# An antibody Fv against the carrier domain of L-2-aminoadipate reductase

The target is the carrier domain of the L-2-aminoadipate reductase large subunit from Candida glabrata.

Target sequence: SEFNQQEREIRDLWLECLPTKPTSISPEDSFFDLGGHSILATKMIFTVKKQLNVELPLGTIFKYPTIKAFAAEVSRLK

Starting Fv, numbered sequentially along each chain: VH: EVKLVESGGGLVAPGGSLKLSCAASGFTISKNYLSWVRQTPEKRLEWVAYILDDDTFTYYPDTVKGRFTISRDNAKNTLYLQMSSLKSEDTAIYYCIRDKGYFDYWGQGTTLTVSS VL: DVLMTQTPLSLPVSLGDQASISCRSSQTLRFTKNNNALEWYLQKPGQSPKLLIYRATNRFSGVPDRFSGSGSGTDFTLKISRVEAEDLGVYYCFQLFSIPLTFGGGTKLEIK

Predicted starting complex, target first:
Amino acid sequence: SEFNQQEREIRDLWLECLPTKPTSISPEDSFFDLGGHSILATKMIFTVKKQLNVELPLGTIFKYPTIKAFAAEVSRLK
Amino acid sequence: EVKLVESGGGLVAPGGSLKLSCAASGFTISKNYLSWVRQTPEKRLEWVAYILDDDTFTYYPDTVKGRFTISRDNAKNTLYLQMSSLKSEDTAIYYCIRDKGYFDYWGQGTTLTVSS
Amino acid sequence: DVLMTQTPLSLPVSLGDQASISCRSSQTLRFTKNNNALEWYLQKPGQSPKLLIYRATNRFSGVPDRFSGSGSGTDFTLKISRVEAEDLGVYYCFQLFSIPLTFGGGTKLEIK
Repeated sequence: SEFNQQEREIRDLWLECLPTKPTSISPEDSFFDLGGHSILATKMIFTVKKQLNVELPLGTIFKYPTIKAFAAEVSRLK
Repeated sequence: EVKLVESGGGLVAPGGSLKLSCAASGFTISKNYLSWVRQTPEKRLEWVAYILDDDTFTYYPDTVKGRFTISRDNAKNTLYLQMSSLKSEDTAIYYCIRDKGYFDYWGQGTTLTVSS
Repeated sequence: DVLMTQTPLSLPVSLGDQASISCRSSQTLRFTKNNNALEWYLQKPGQSPKLLIYRATNRFSGVPDRFSGSGSGTDFTLKISRVEAEDLGVYYCFQLFSIPLTFGGGTKLEIK
């Protein structure tokens, strides 16, 4: 699947946070399926705040776990 | 190829301080996430510190928070654990560990003994 | 804090036996169906722990396929299909679901 602009921003940010880069990535991929865990999720939420100026509770990644869903929530709050 | 070597353990009186080192080779610590885990004399494993690739992001359990500080020196490719206000329950073998989304490589360990 | 309970505490076996070790958590470790944040380690005598299994079911590089991990949520199992002498030692489970990160108490695999 192709990424829209917000999804590409989220993809690139998530790849920055993951210590092992996946071989392939799609909008339907979950942060946790890409190798994330609890501490990495805290870094990811902070990085979204810092780079995209969007404040999200840590629990957002559980509610919107895919790149597509997470990017849509970020877009909604911009 | 990946190698982590801890050093700096020893005997310290209660209330004392000690700094552990972990020399890394086969990878660059500045682009990696790292952790310290200790093993008590009873063989229990306890996570004690974690550092992200940004040194301002560190995490600790309540048992050591405020007493232990994880840090690194990227030029020396070395991770540190600064320990203060040491207690007898801090007696353990201390391991440094690399996190790749899972804790993949552990060092050999260095022993801290806190005893009067 | 997530409590990790391993059973049994000691598992005597004969070489060639199948072994099963249980790890139970006080709350779910499941982020997704493919990521239960649970690792298994083996600590051989005189050595540091070595990673065997990550995300409950994935064998780490170089780990023989006689090791398998299964389970989801709160209940996890490590199986060894045919125990070899180099498999003896203490097995630990470890969770990365919630901070603080916590380990199980260990299971000693030893010869009868």

Nothing here is measured experimentally: all structures and effects on binding are computational predictions.

## The light-chain loops and their surroundings

Step 1 makes the substitution VL F97W, which ranks far lower than the starting design, our initial reference. In CDR-L3, VL F97 packs against target F62. With tryptophan, the model cannot place the antibody reliably, so there are no new contacts to interpret. The larger double ring may fit poorly here.

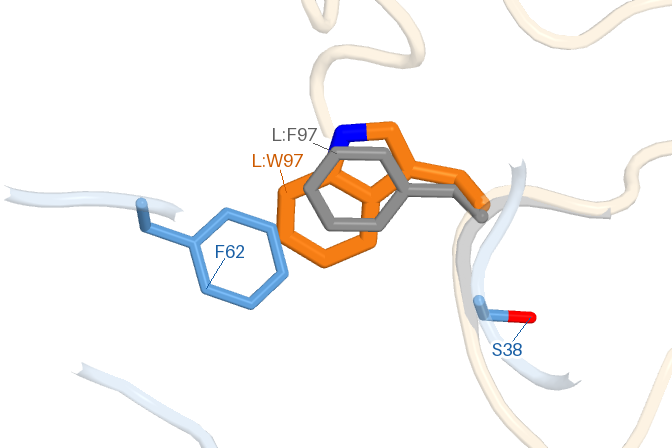
VL F97W beside target S38 and F62, with the old side chain gray, the new one orange and target residues blue. Throughout, dashed lines are the polar contacts of just the one model drawn; the description keeps to bonds found in a majority of the models.

Step 2 pairs VH D99T with VL N35Y and underperforms the reference in silico. VH D99, in CDR-H3, packs against target H37 and hydrogen-bonds to it, whereas threonine makes no lasting contact. In CDR-L1, VL N35 hydrogen-bonds to the backbone of target F32 and G36. Tyrosine keeps the G36 bond and the packing on F32, but loses the F32 bond. VH Y33 and VH K100 also lose contacts. Either substitution could be responsible, and both are dropped.

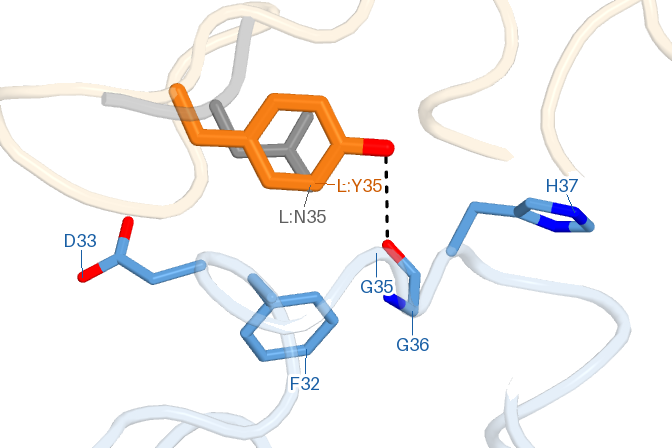
VL N35Y with target F32, D33, G35, G36 and H37.

In step 3, VL L101R is predicted to be damaging. Both leucine and arginine pack against target I39 from CDR-L3, but the hydrogen bond between VH D99 and target H37 disappears, as do the contacts of VH Y33 with the side chains of target C17 and K43. A long, charged residue beside a hydrophobic one may unsettle the wider interface even while keeping its own contact.

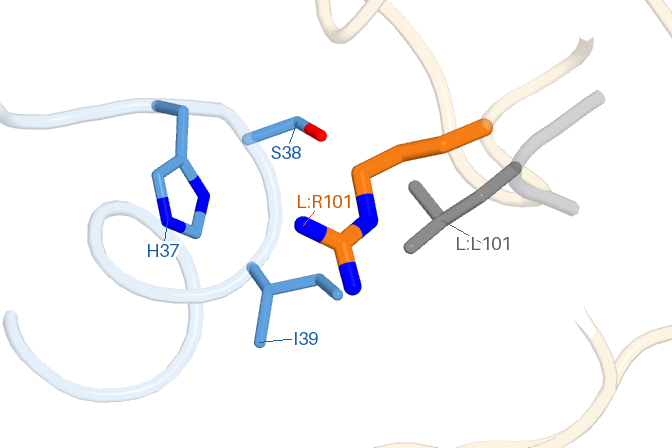
VL L101R with target H37, S38 and I39.

## CDR-H2 and the helix carrying target I39

Step 4 combines VH Y50V and VL N34Y, and the pair ranks far lower. In the reference, VH Y50 of CDR-H2 rests against target I39, while VL N34 of CDR-L1 only grazes target D33. The variant yields no trustworthy complex. Valine may be too short to cover the isoleucine, or the new tyrosine may crowd its loop; this step cannot separate the two.

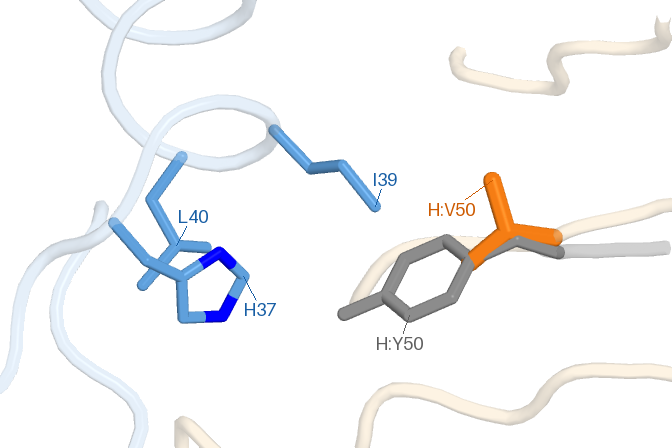
VH Y50V with target H37, I39 and L40.

Step 5 introduces VH D54E and VH Y59R, both in CDR-H2, and outperforms the reference in silico. VH D54 has no stable partner on the target, but glutamate, one carbon longer, reaches target K50 to form a salt bridge. VH Y59 packs against target I39 and T42, whereas arginine just brushes T42. Nearby, VH F57 gains packing on target T42 and K43. The salt bridge and the added packing are both plausible contributors, and the double variant becomes the reference.

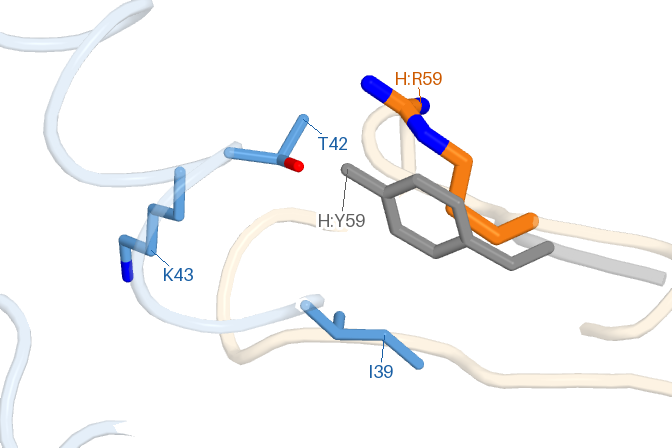
VH Y59R with target I39, T42 and K43.

## CDR-L3 and the neighbouring heavy-chain loops

Step 6 tests VL F97L, which is predicted to be severely damaging. The phenylalanine lies against target F62, and with leucine no dependable binding arrangement emerges. Leucine is hydrophobic but branched rather than flat, which suggests that hydrophobicity alone is insufficient here.

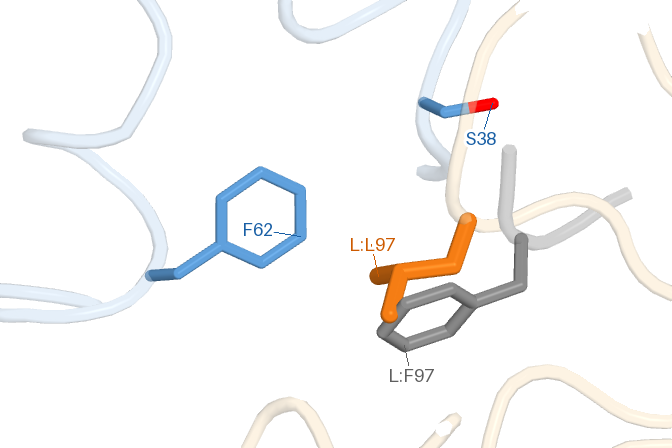
VL F97L with target S38 and F62.

VH K100M and VL F97M come together in step 7 and rank lower. In CDR-H3, the backbone hydrogen bond from VH K100 to target T20 gives way to methionine packing on T20. VL M97 still reaches target F62, though without an aromatic ring. In CDR-L1, VL T32 stops packing on target D33, and VL N35 trades its bond to the target G36 backbone for one to D33. The cost cannot be assigned to either methionine alone.

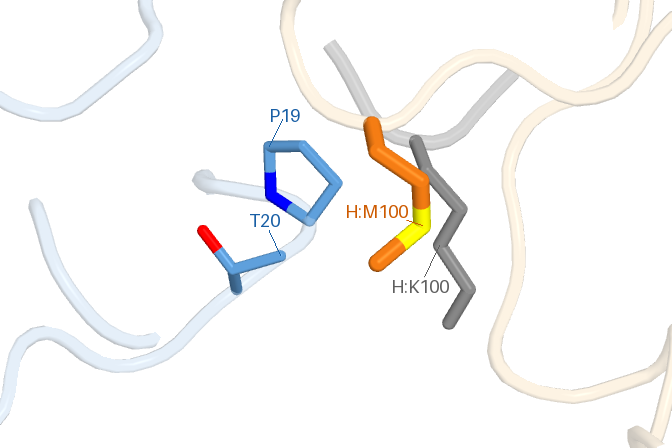
VH K100M with target P19 and T20.

In step 8, VL S98D is predicted to be tolerated, ranking about level with the reference. Serine and aspartate alike make only glancing contact with target S38. The added negative charge finds no evident partner, and the reference keeps serine.

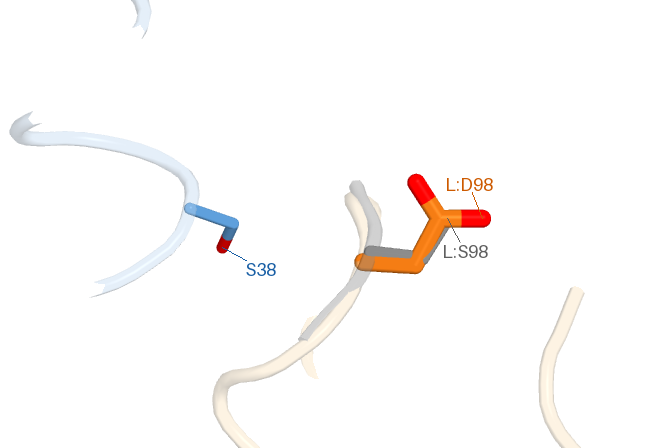
VL S98D beside target S38.

Step 9 tries VL F97Y and leaves the ranking essentially unchanged. Tyrosine packs against target F62 just as phenylalanine does. Set beside the tryptophan and leucine results, this suggests that a six-membered aromatic ring suits the site, with room for a hydroxyl. With no gain, phenylalanine stays.

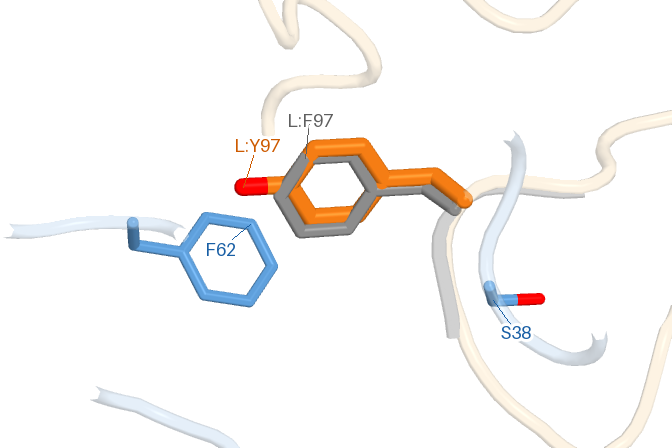
VL F97Y with target S38 and F62.

For step 10, the substitution is VL I99Q, and it is predicted to be advantageous. The CDR-L3 isoleucine packs against target S38 and I39. Glutamine gives up the S38 packing, keeps I39 and adds a hydrogen bond to target T42. Framework residue VH W47 also comes to rest on target I39, although VH D53 loses its salt bridge with target K43. Glutamine probably suits this mixed surface because its stem can lie along the isoleucine while its amide meets the threonine. It joins the reference.

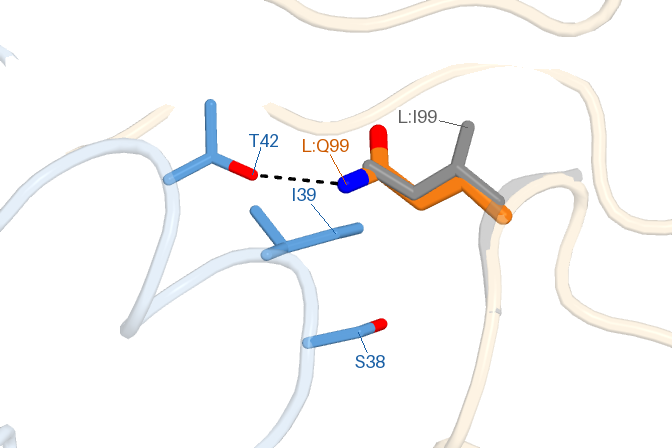
VL I99Q with target S38, I39 and T42.

Step 11 joins VH Y33K to VL S98P and underperforms by a wide margin in silico. In the reference, VH Y33 of CDR-H1 packs against target C17, P19 and L40 and hydrogen-bonds to the backbone of target E16 and C17, while VL S98 scarcely meets target S38. The variant cannot be placed with confidence. Lysine would bring charge to a largely nonpolar patch, and proline could distort CDR-L3, so either may be at fault.

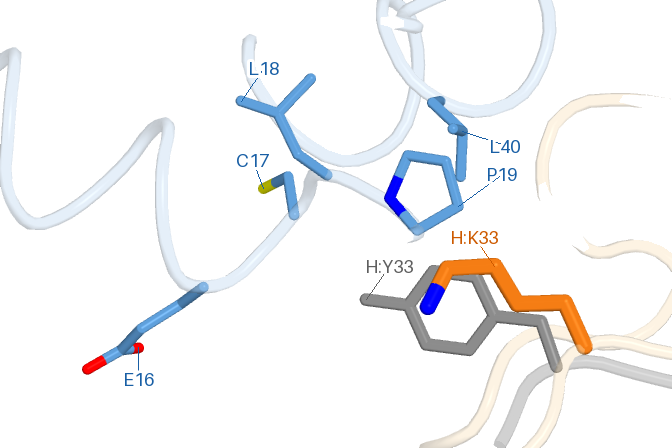
VH Y33K with target E16, C17, L18, P19 and L40.

Step 12 returns to VL F97W on the current reference, where it ranks lower. This time a complex is modelled: phenylalanine's packing on target F62 shrinks to a light touch of tryptophan on target S38 and F62. The salt bridge between VH D53 and target K43 returns, but evidently does not compensate. The penalty is milder than in step 1, a reminder that the cost of a substitution depends on its background.

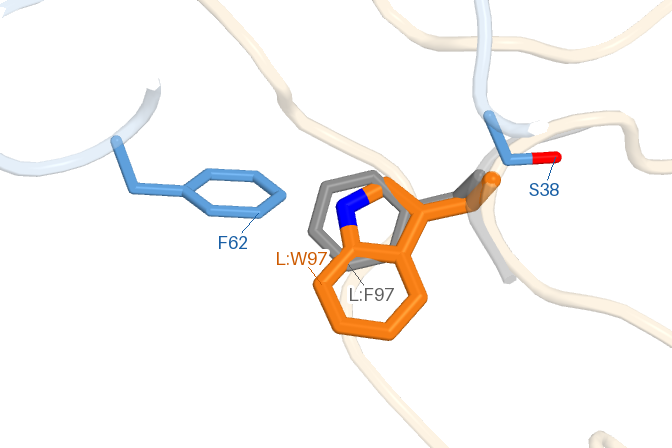
VL F97W with target S38 and F62.

## The heavy-chain face and the edge of CDR-L3

With VH L52F, step 13 ranks higher. The CDR-H2 leucine packs only against target K43, whereas phenylalanine also covers target I39 and L40. The broader ring appears to span the nonpolar surface formed by these hydrophobic residues and the lysine's aliphatic stem. This substitution is carried into the reference.

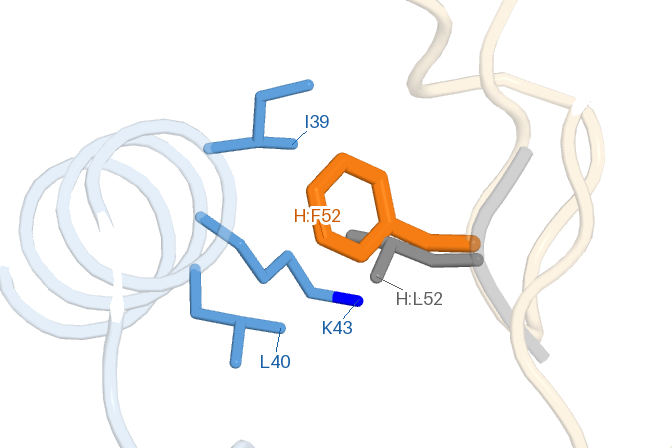
VH L52F with target I39, L40 and K43.

Step 14 makes VL S98R, which underperforms the reference in silico. Arginine, like serine, merely skims target S38, so the contacts do not explain the decline. Since aspartate was tolerated on an earlier reference, bulk or positive charge may be the difficulty.

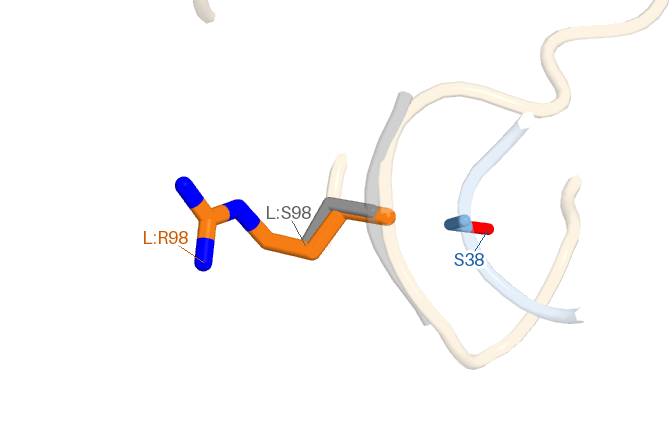
VL S98R beside target S38.

In step 15, VH R59A is predicted to be strongly damaging. The arginine sits at the fringe of target I39 and T42, and alanine makes no persistent contact. So small a loss of contact hardly accounts for so large a fall. The long side chain may support its CDR-H2 neighbours or contribute through its charge.

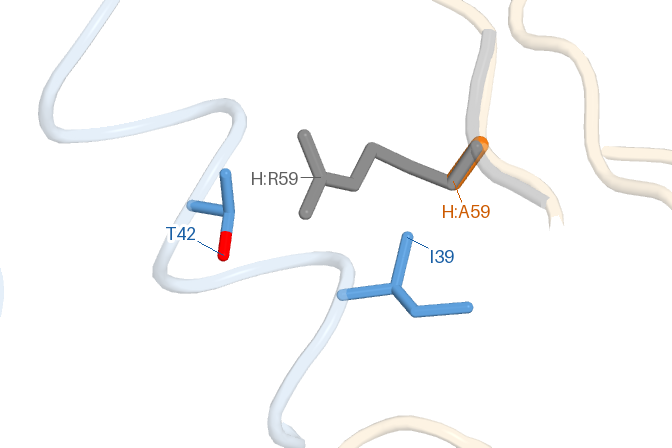
VH R59A with target I39 and T42.

Step 16 applies VH Y33M and VL F97G together, and the design ranks far lower. Methionine preserves tyrosine's packing on target C17, P19 and L40, but loses the hydrogen bond to the C17 backbone. VL F97 only lightly touches target S38 and F62 in this reference, and glycine retains just the trace of contact with S38. VH Y50 gains packing on target H37, to little apparent benefit. The missing bond, the missing ring and a more flexible CDR-L3 could each contribute.

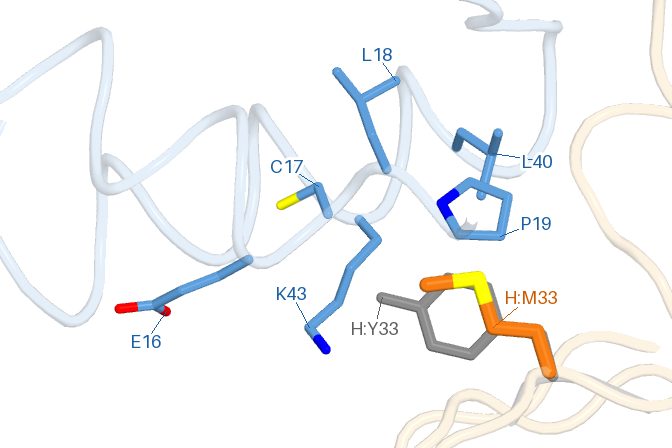
VH Y33M with target E16, C17, L18, P19, L40 and K43.

Step 17 restores the starting residue with VH R59Y and ranks lower. Tyrosine packs against target I39 and T42, which arginine only grazes, and VH Y33 gains a hydrogen bond to target K43. More contact therefore need not mean better predicted binding. Arginine is preferred to both tyrosine and alanine on this reference, for reasons the contacts leave unclear, and it stays.

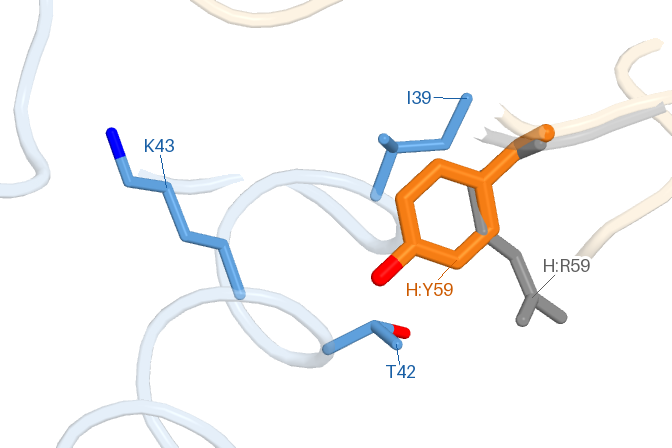
VH R59Y with target I39, T42 and K43.

## The assembled interface

The best design is the one from step 13, carrying VH L52F, VH D54E, VH Y59R and VL I99Q. It ranks far higher than the starting design, and its interface is confidently predicted.

Final Fv: VH: EVKLVESGGGLVAPGGSLKLSCAASGFTISKNYLSWVRQTPEKRLEWVAYIFDEDTFTRYPDTVKGRFTISRDNAKNTLYLQMSSLKSEDTAIYYCIRDKGYFDYWGQGTTLTVSS VL: DVLMTQTPLSLPVSLGDQASISCRSSQTLRFTKNNNALEWYLQKPGQSPKLLIYRATNRFSGVPDRFSGSGSGTDFTLKISRVEAEDLGVYYCFQLFSQPLTFGGGTKLEIK

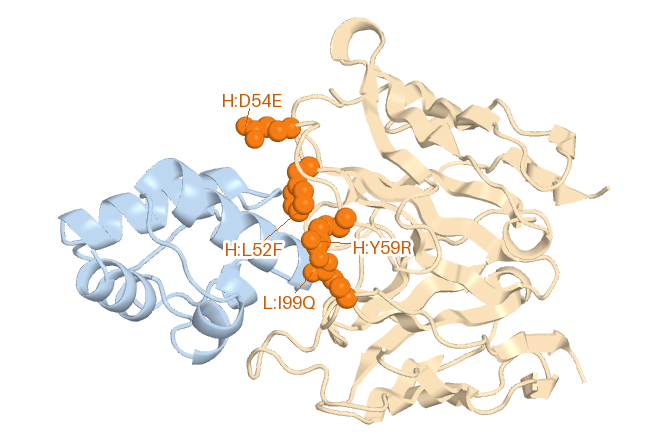
The whole final complex, with the target pale blue, the binder pale orange and side chains that differ from the start shown as orange spheres.

On the target helix carrying I39, the predictions favor broad nonpolar cover with well-placed polar groups. VH W47, VH Y50, VH F52, VL Q99 and VL L101 surround target I39, and the ring of VH F52 extends over target L40 and K43. VH F57 covers target T42, K43 and F46, VL Q99 offers an amide to T42, and VH D53 again forms a salt bridge with K43. Arginine is favored at VH 59 despite its slight contact. The value of VH E54 is less certain, since it is never tested alone and its salt bridge with target K50 is not among the final contacts.

Around that helix, the predictions favor keeping the starting chemistry. VH Y33 supplies a ring and a hydrogen bond at target C17, P19 and L40, VH D99 an acidic partner for target H37, and VH K100 a backbone bond to target T20. VL F31 covers target F32, H37 and F62, while the small polar VL T32 and VL N35 meet target D33 and the backbone of F32 and G36. VL L96 hydrogen-bonds through its backbone to target S38. VL 97 does best with phenylalanine or tyrosine, and VL 98 with serine or aspartate.

The single substitutions to avoid are tryptophan or leucine at VL 97, arginine at VL 98 or VL 101, and alanine or tyrosine at VH 59. Replacing VH Y33, VH Y50, VH D99, VH K100, VL N34 or VL N35 also looks risky, though the predictions disfavor those changes only as parts of pairs.